# Substitutions in a minibinder against a DUF5666 domain

The target was a DUF5666 domain-containing protein from a Deltaproteobacteria bacterium, possibly just one domain of it.

Target sequence: MNLKRTIGTALLALTLVPAYVAAAEDMELKATVVSKGEKEIKVKTKDDEKTILVGSKTKGLENAKEGSKVTIKYTEKEGQLRATEINPR

Starting binder, 65 residues: NKKELVNQALTKIEQTALAVGAGPEAVEEAKKTLIKIANDDNDDDDEVAIEVGYIIALKVIFKNA

Modelled complex:
Amino acid sequence: MNLKRTIGTALLALTLVPAYVAAAEDMELKATVVSKGEKEIKVKTKDDEKTILVGSKTKGLENAKEGSKVTIKYTEKEGQLRATEINPR
Amino acid sequence: NKKELVNQALTKIEQTALAVGAGPEAVEEAKKTLIKIANDDNDDDDEVAIEVGYIIALKVIFKNA
Repeated sequence: MNLKRTIGTALLALTLVPAYVAAAEDMELKATVVSKGEKEIKVKTKDDEKTILVGSKTKGLENAKEGSKVTIKYTEKEGQLRATEINPR
Repeated sequence: NKKELVNQALTKIEQTALAVGAGPEAVEEAKKTLIKIANDDNDDDDEVAIEVGYIIALKVIFKNA
């Protein structure tokens, strides 16, 4: 079954240990570049094909060439994936 | 296995080129493109690389049809 949402909301008042970590929200994926547009790239992963937005803030955008194997760091906002860094792998 | 998948893709490239009338230079360029993309792989993502290489190779065929 395709369950995208697991229901479970746990709101915990807390504790004490201040174990907060300022974790970067960037996610990372491995992909091969299928095509490159002006403001986005299409990439193929092991599971699916994704369209990822790119722009002047994207580090390593020159590495996103058709057929290139890359590791992409990205964030998600409003259902849109945005590349922050593209590195050759 | 990788060799079999690459051979299947090469055969489909040739069949497509015949169907659309692409010439032998386009076929050779498309085959080289597939092999280049598929062979530059040191991990277990062979199927993804072959699939992407095949897609790009078809673009070469249709550009020259």

The target's site comprised strand residues T32, V33, V34, S35, K44, G67 and K69, and loop residues T45, K46, E66 and R89. All structures and binding changes here were computed from modelled interfaces, not measured.

Each step modified the current lead, the best design so far, and was compared with it. Substituted positions always belong to the binder.

## Step 1: Positions 51 and 52

The substitutions were E to Y at position 51 and V to M at position 52, in helix 3. E51 had formed a salt bridge with target K44, and V52 had packed against target T32, V34 and K44. The pair was predicted to impair binding greatly, leaving no reliable placement. Lost charge pairing or added bulk could be responsible.

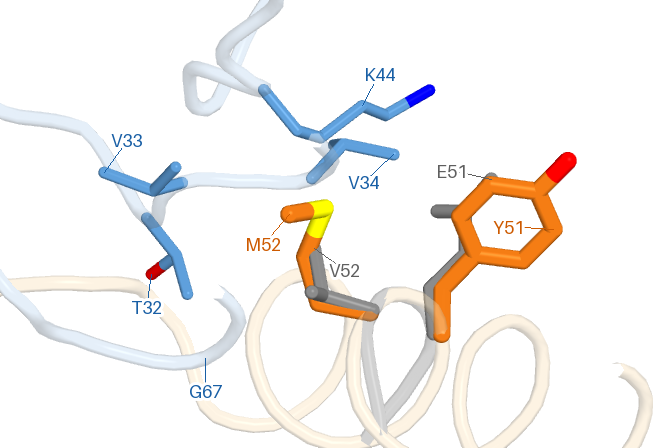
V52M and E51Y overlaid on the earlier pose near target T32, V34 and K44, with old side chains gray, new ones orange and target residues blue. Only one of the repeated predictions is pictured each time, with dashes for its possible hydrogen bonds; the text counts only contacts that most of the models share.

## Step 2: Position 63

K to A at position 63 removed a helix 3 lysine without lasting target contact. Predicted binding hardly moved, and the lead stood. Alanine made no steady contact either, so this side chain seemed dispensable.

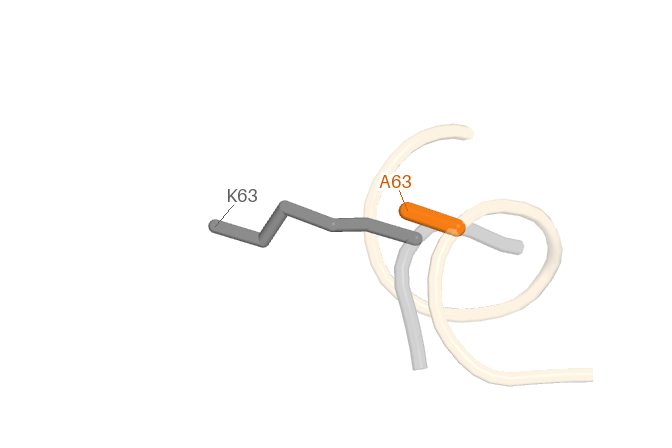
K63A, with no target residue near enough to draw.

## Step 3: Positions 49 and 51

A to R at position 49 accompanied E to Q at position 51. A49 had grazed target K69, while E51 paired with target K44. A large predicted loss followed, with no dependable pose. Adding positive charge and removing an acid probably suited this lysine-rich surface poorly.

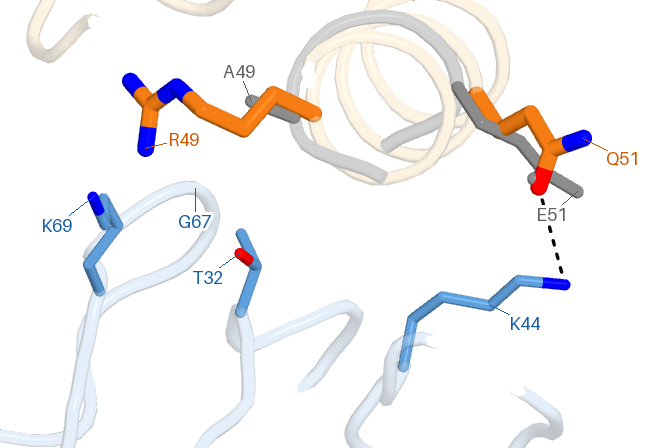
E51Q and A49R near target T32, K44 and K69.

## Step 4: Positions 40 and 49

D to N at position 40 joined A to R at position 49. The backbone of loop residue D40 had hydrogen-bonded to target K69, which A49 only brushed. Predicted binding fell, and placement was again uncertain. Arginine, common to both these variants, may have been repelled by target K69.

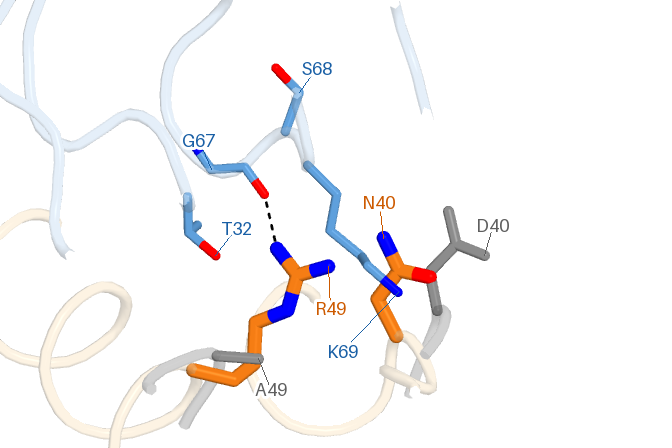
A49R and D40N near target T32, G67 and K69.

## Step 5: Position 52

V to W at position 52 enlarged the side chain lying against target T32, V34 and K44. This alone gave a large predicted loss and no trustworthy pose. The space probably accommodated a compact valine but not an indole ring.

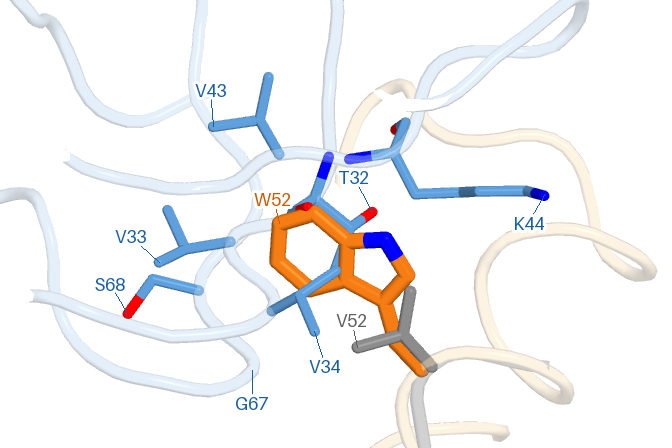
V52W overlaid on the earlier pose near target T32, V34 and K44.

## Step 6: Positions 37, 45 and 51

This step combined I to L at position 37, D to Q at position 45 and E to D at position 51. I37, in helix 2, had rested on target G67; loop residue D45 and E51 had formed salt bridges with target R89 and K44, respectively. Predicted binding was essentially unchanged, so none was kept.

L37 and D51 preserved their predecessors' contacts. Q45 hydrogen-bonded to target R89 and the K30 backbone and packed against target K30 and K46, while binder D44 paired with target K30. These additions may have offset the lost R89 salt bridge.

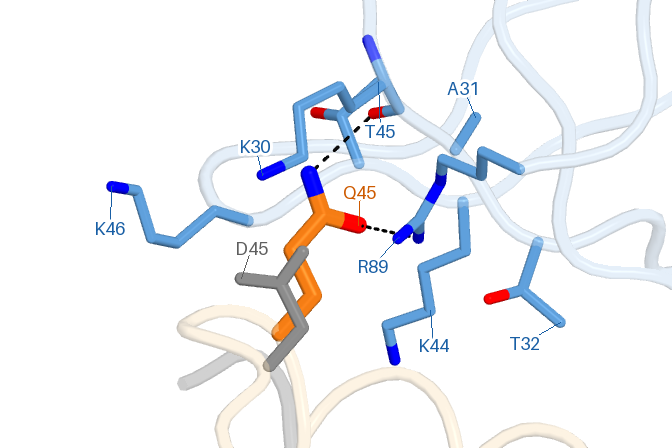
D45Q near target K30, K46 and R89.

## Step 7: Positions 25, 40 and 49

E to A at position 25 came with D to N at position 40 and A to Q at position 49. E25, in helix 2, had no steady partner; D40's backbone bonded to target K69, which A49 skimmed. The result was a large predicted gain, and all three entered the lead.

Q49 hydrogen-bonded to target T32 and packed against T32 and K69, and binder I55 now met target V34. A25 made no lasting contact, and N40 only grazed target G67 and K69. A long, neutral amide at 49 plausibly gave reach without repulsion, although its contribution was not isolated.

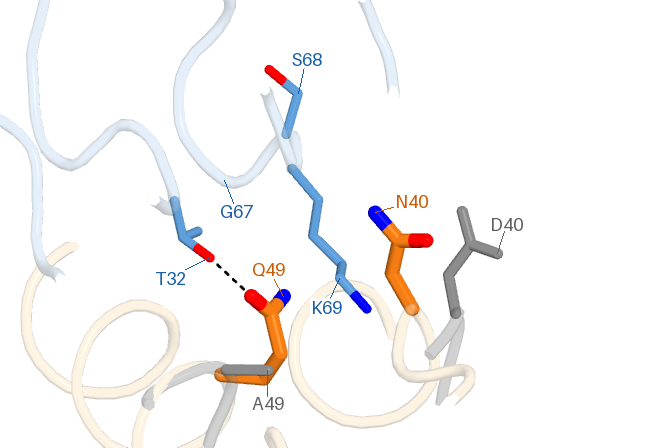
A49Q and D40N near target T32, G67 and K69.

## Step 8: Positions 44, 45 and 48

The substitutions were D to E at position 44, D to Q at position 45 and V to D at position 48. Binder D44 had brushed target K46, D45 now paired with target K69 and R89, and V48, in helix 3, packed against target K44 and K46. Predicted binding dropped sharply, without a credible pose. Since Q45 had been tolerated in step 6, suspicion fell more on placing a charge where valine had packed.

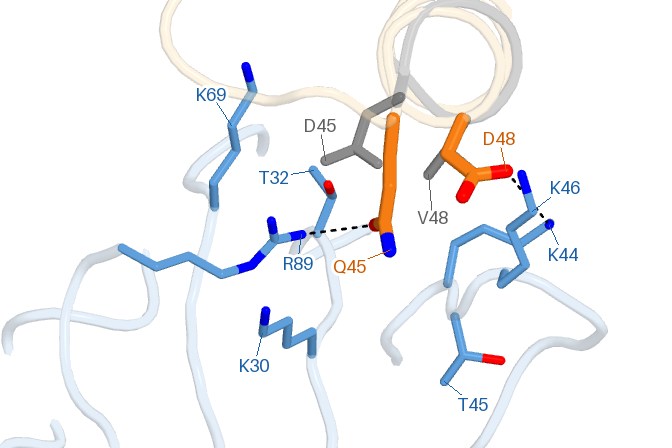
V48D and D45Q near target K44, K46, K69 and R89.

## Step 9: Position 57

A to G at position 57 altered a helix 3 residue with no steady target contact. It was predicted to impair binding and was dropped. Glycine had no partner either, but binder I55 lost its packing on target V34, perhaps because glycine loosened the helix.

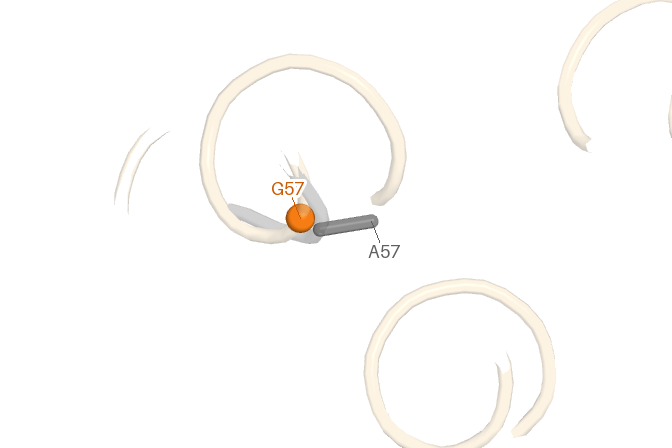
A57G, with no target residue within drawing range.

## Step 10: Positions 46 and 51

D to A at position 46 was paired with E to D at position 51. D46, early in helix 3, lacked a regular partner; E51 packed against and formed a salt bridge with target K44. The pair was predicted to improve binding and became part of the lead.

D51 kept the salt bridge without the packing, and A46 made no steady contact. The contacts did not explain the gain, though alanine may have favored the helix.

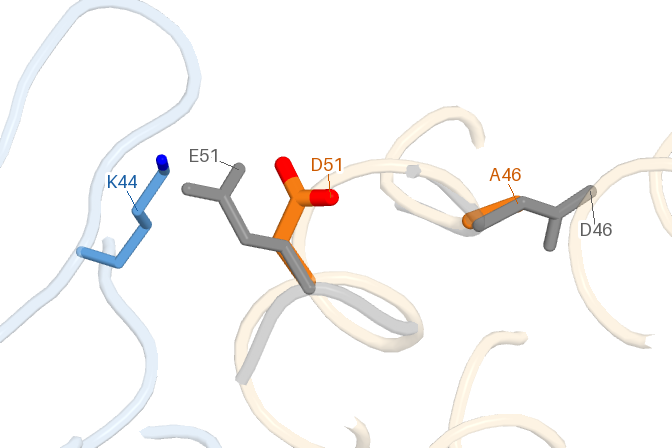
E51D and D46A, with target K44.

## Step 11: Positions 49 and 51

Q to N at position 49 and D to S at position 51 changed the residues that hydrogen-bonded to target T32 and paired with target K44, respectively. The predicted loss was large, and the binder could not be placed reliably. Asparagine may have been too short, and serine could not form a salt bridge.

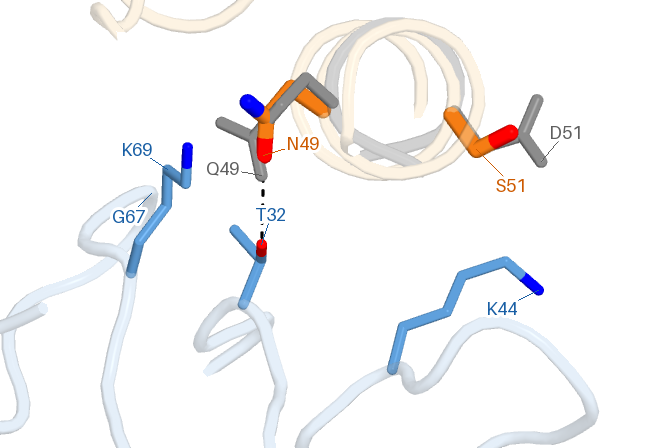
Q49N and D51S near target T32, K44 and K69.

## Step 12: Positions 48 and 49

V to L at position 48 accompanied Q to L at position 49. V48 had lain against target K44 and K46, and Q49 against target T32 and K69. Together they were predicted to impair binding severely, leaving the pose unresolved. Leucine could not reproduce glutamine's hydrogen bond to T32, and may have fitted poorly at 48.

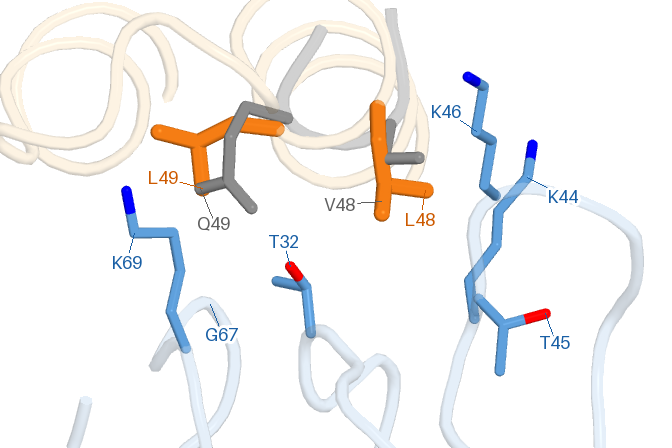
V48L and Q49L near target T32, K44, K46 and K69.

## Step 13: Position 47

E to P at position 47 replaced a residue near the start of helix 3 that had no lasting target contact. A predicted gain made this the current lead. Proline had no steady partner either; it often suits a helix's first turn and may have stiffened the backbone beside binder V48.

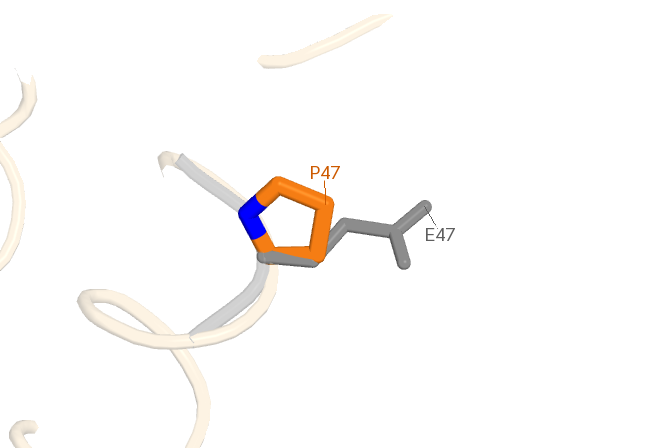
E47P, with no target residue close enough to show.

## Step 14: Positions 49 and 56

Q to A at position 49 came with I to K at position 56. Q49 had hydrogen-bonded to target T32, and I56, in helix 3, had packed against target E66. Predicted binding suffered heavily, with no convincing pose. Any attraction between lysine and E66 apparently failed to repay the lost hydrogen bond and nonpolar packing.

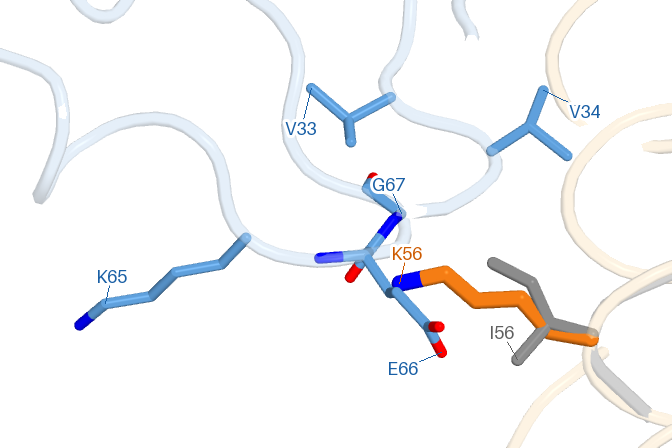
I56K overlaid on the earlier pose near target V34, K65 and E66.

## Step 15: Positions 42 and 48

N to G at position 42 joined V to H at position 48. Loop residue N42 had hydrogen-bonded to target K69, and V48 had rested on target K44 and K46. A large predicted loss resulted, and placement was uncertain. Either a looser loop or a bulky, polar ring between the lysines could explain it.

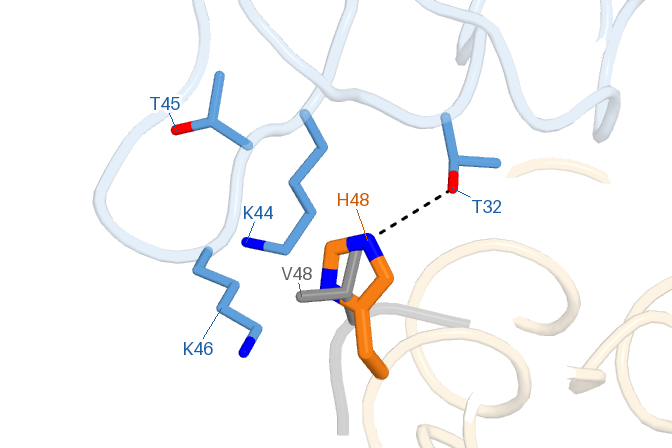
V48H near target K44, T45 and K46.

## Step 16: Positions 37, 41 and 48

This step made I to T at position 37, D to E at position 41 and V to L at position 48. I37 had packed on target G67, loop residue D41 had grazed target K69, and V48 had met target K44 and K46. The combination was predicted to impair binding and was set aside.

T37 stayed on target G67, E41 lacked steady contact, and L48 shifted to target T32, K44 and T45. Binder N40 and D45 gained contacts with target K69, and Q49 with the target G67 backbone, but D51 lost its salt bridge to target K44. Leucine may have disturbed that pairing.

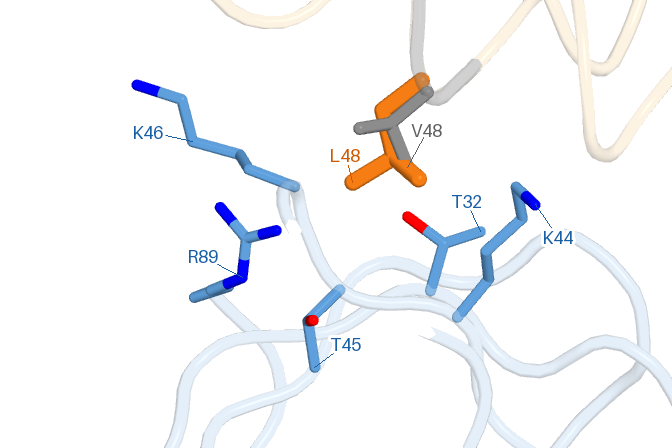
V48L near target T32, K44, T45 and K46.

## Step 17: Positions 3 and 41

K to E at position 3 accompanied D to S at position 41. K3, in helix 1, had no regular partner, and D41 only skimmed target K69. Predicted binding improved, and both were carried forward.

E3 made no steady contact and S41 still skimmed target K69, while binder D51 regained packing against target K44. The cause was unclear and may have been indirect.

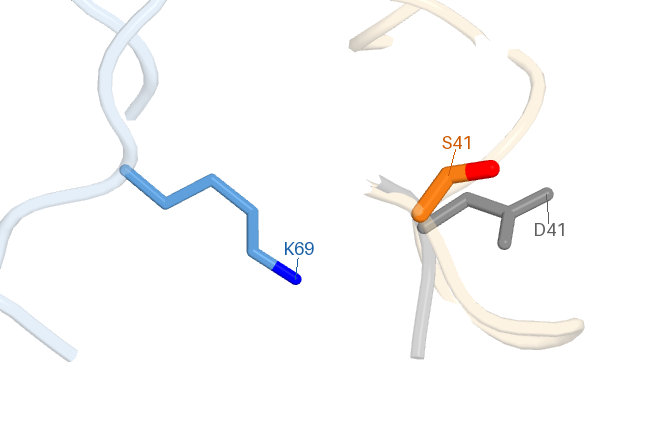
D41S beside target K69.

## Step 18: Positions 37 and 52

I to Q at position 37 and V to N at position 52 replaced residues packed against target G67 and against target T32, V34 and K44, respectively. The predicted loss was large, with no dependable pose. Polar amides probably made poor replacements in these close nonpolar contacts.

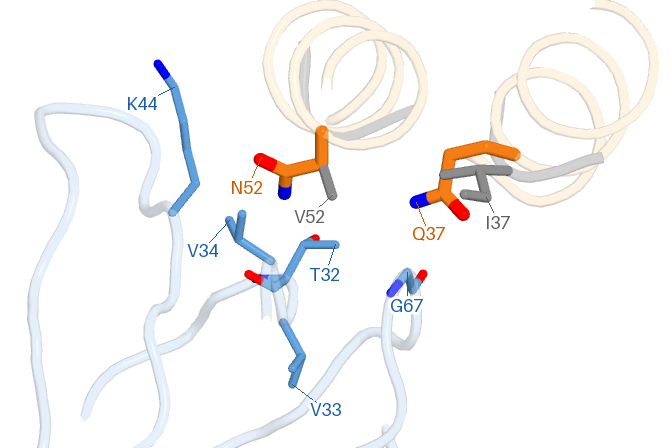
V52N and I37Q overlaid on the earlier pose near target V34, K44 and G67.

## Step 19: Positions 40, 42 and 48

N to Y at position 40 came with N to D at position 42 and V to N at position 48. N40 had brushed target G67 and K69, N42 now only grazed K69, and V48 packed against target K44 and K46. The set was predicted to impair binding greatly.

Y40's backbone hydrogen-bonded to target K69, which D42 brushed. N48 packed against and hydrogen-bonded to target K44, including its backbone, but lost K46. The new bonds may not have repaid the cost of burying a polar group.

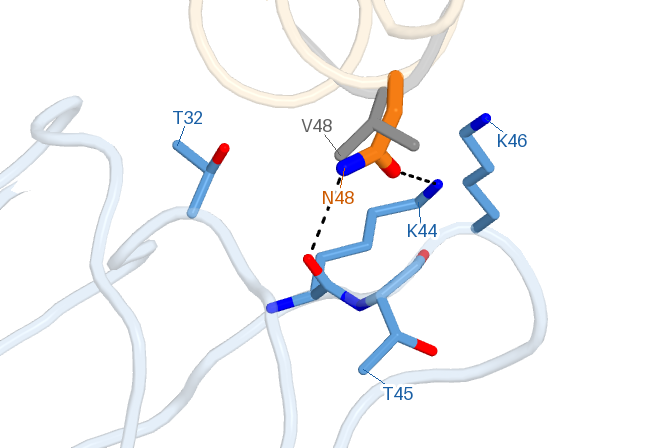
V48N near target K44, T45 and K46.

## What the predictions favor

The best design came from step 17, retaining the substitutions of steps 7, 10, 13 and 17. It showed a large predicted gain over the start, with a confidently modelled interface.

Final binder: NKEELVNQALTKIEQTALAVGAGPAAVEEAKKTLIKIANNSNDDDAPVQIDVGYIIALKVIFKNA

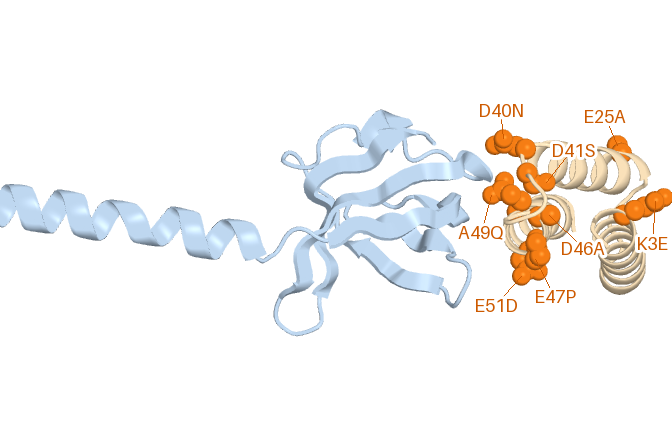
The final complex, with the target pale blue, the binder pale orange and side chains differing from the start as orange spheres.

The predictions favor compact nonpolar side chains at the center: binder V48 against target K44 and K46, and V52 against target T32, V34 and K44. Binder I37, I55 and I56 extended the packing to target G67, V34 and E66, respectively.

Around this center, they favor glutamine at 49 for target T32 and an acid at 51 for target K44. Binder D45 paired with target K69 and R89, and K59 with target E66, though neither was tested alone. Away from the interface, proline at 47 was favored.

The predictions argue against tryptophan at 52 and glycine at 57. With less certainty, because these substitutions came in combinations, they also disfavor larger or polar residues at 48 and 52, arginine at 49, and removing either the glutamine at 49 or the negative charge at 51.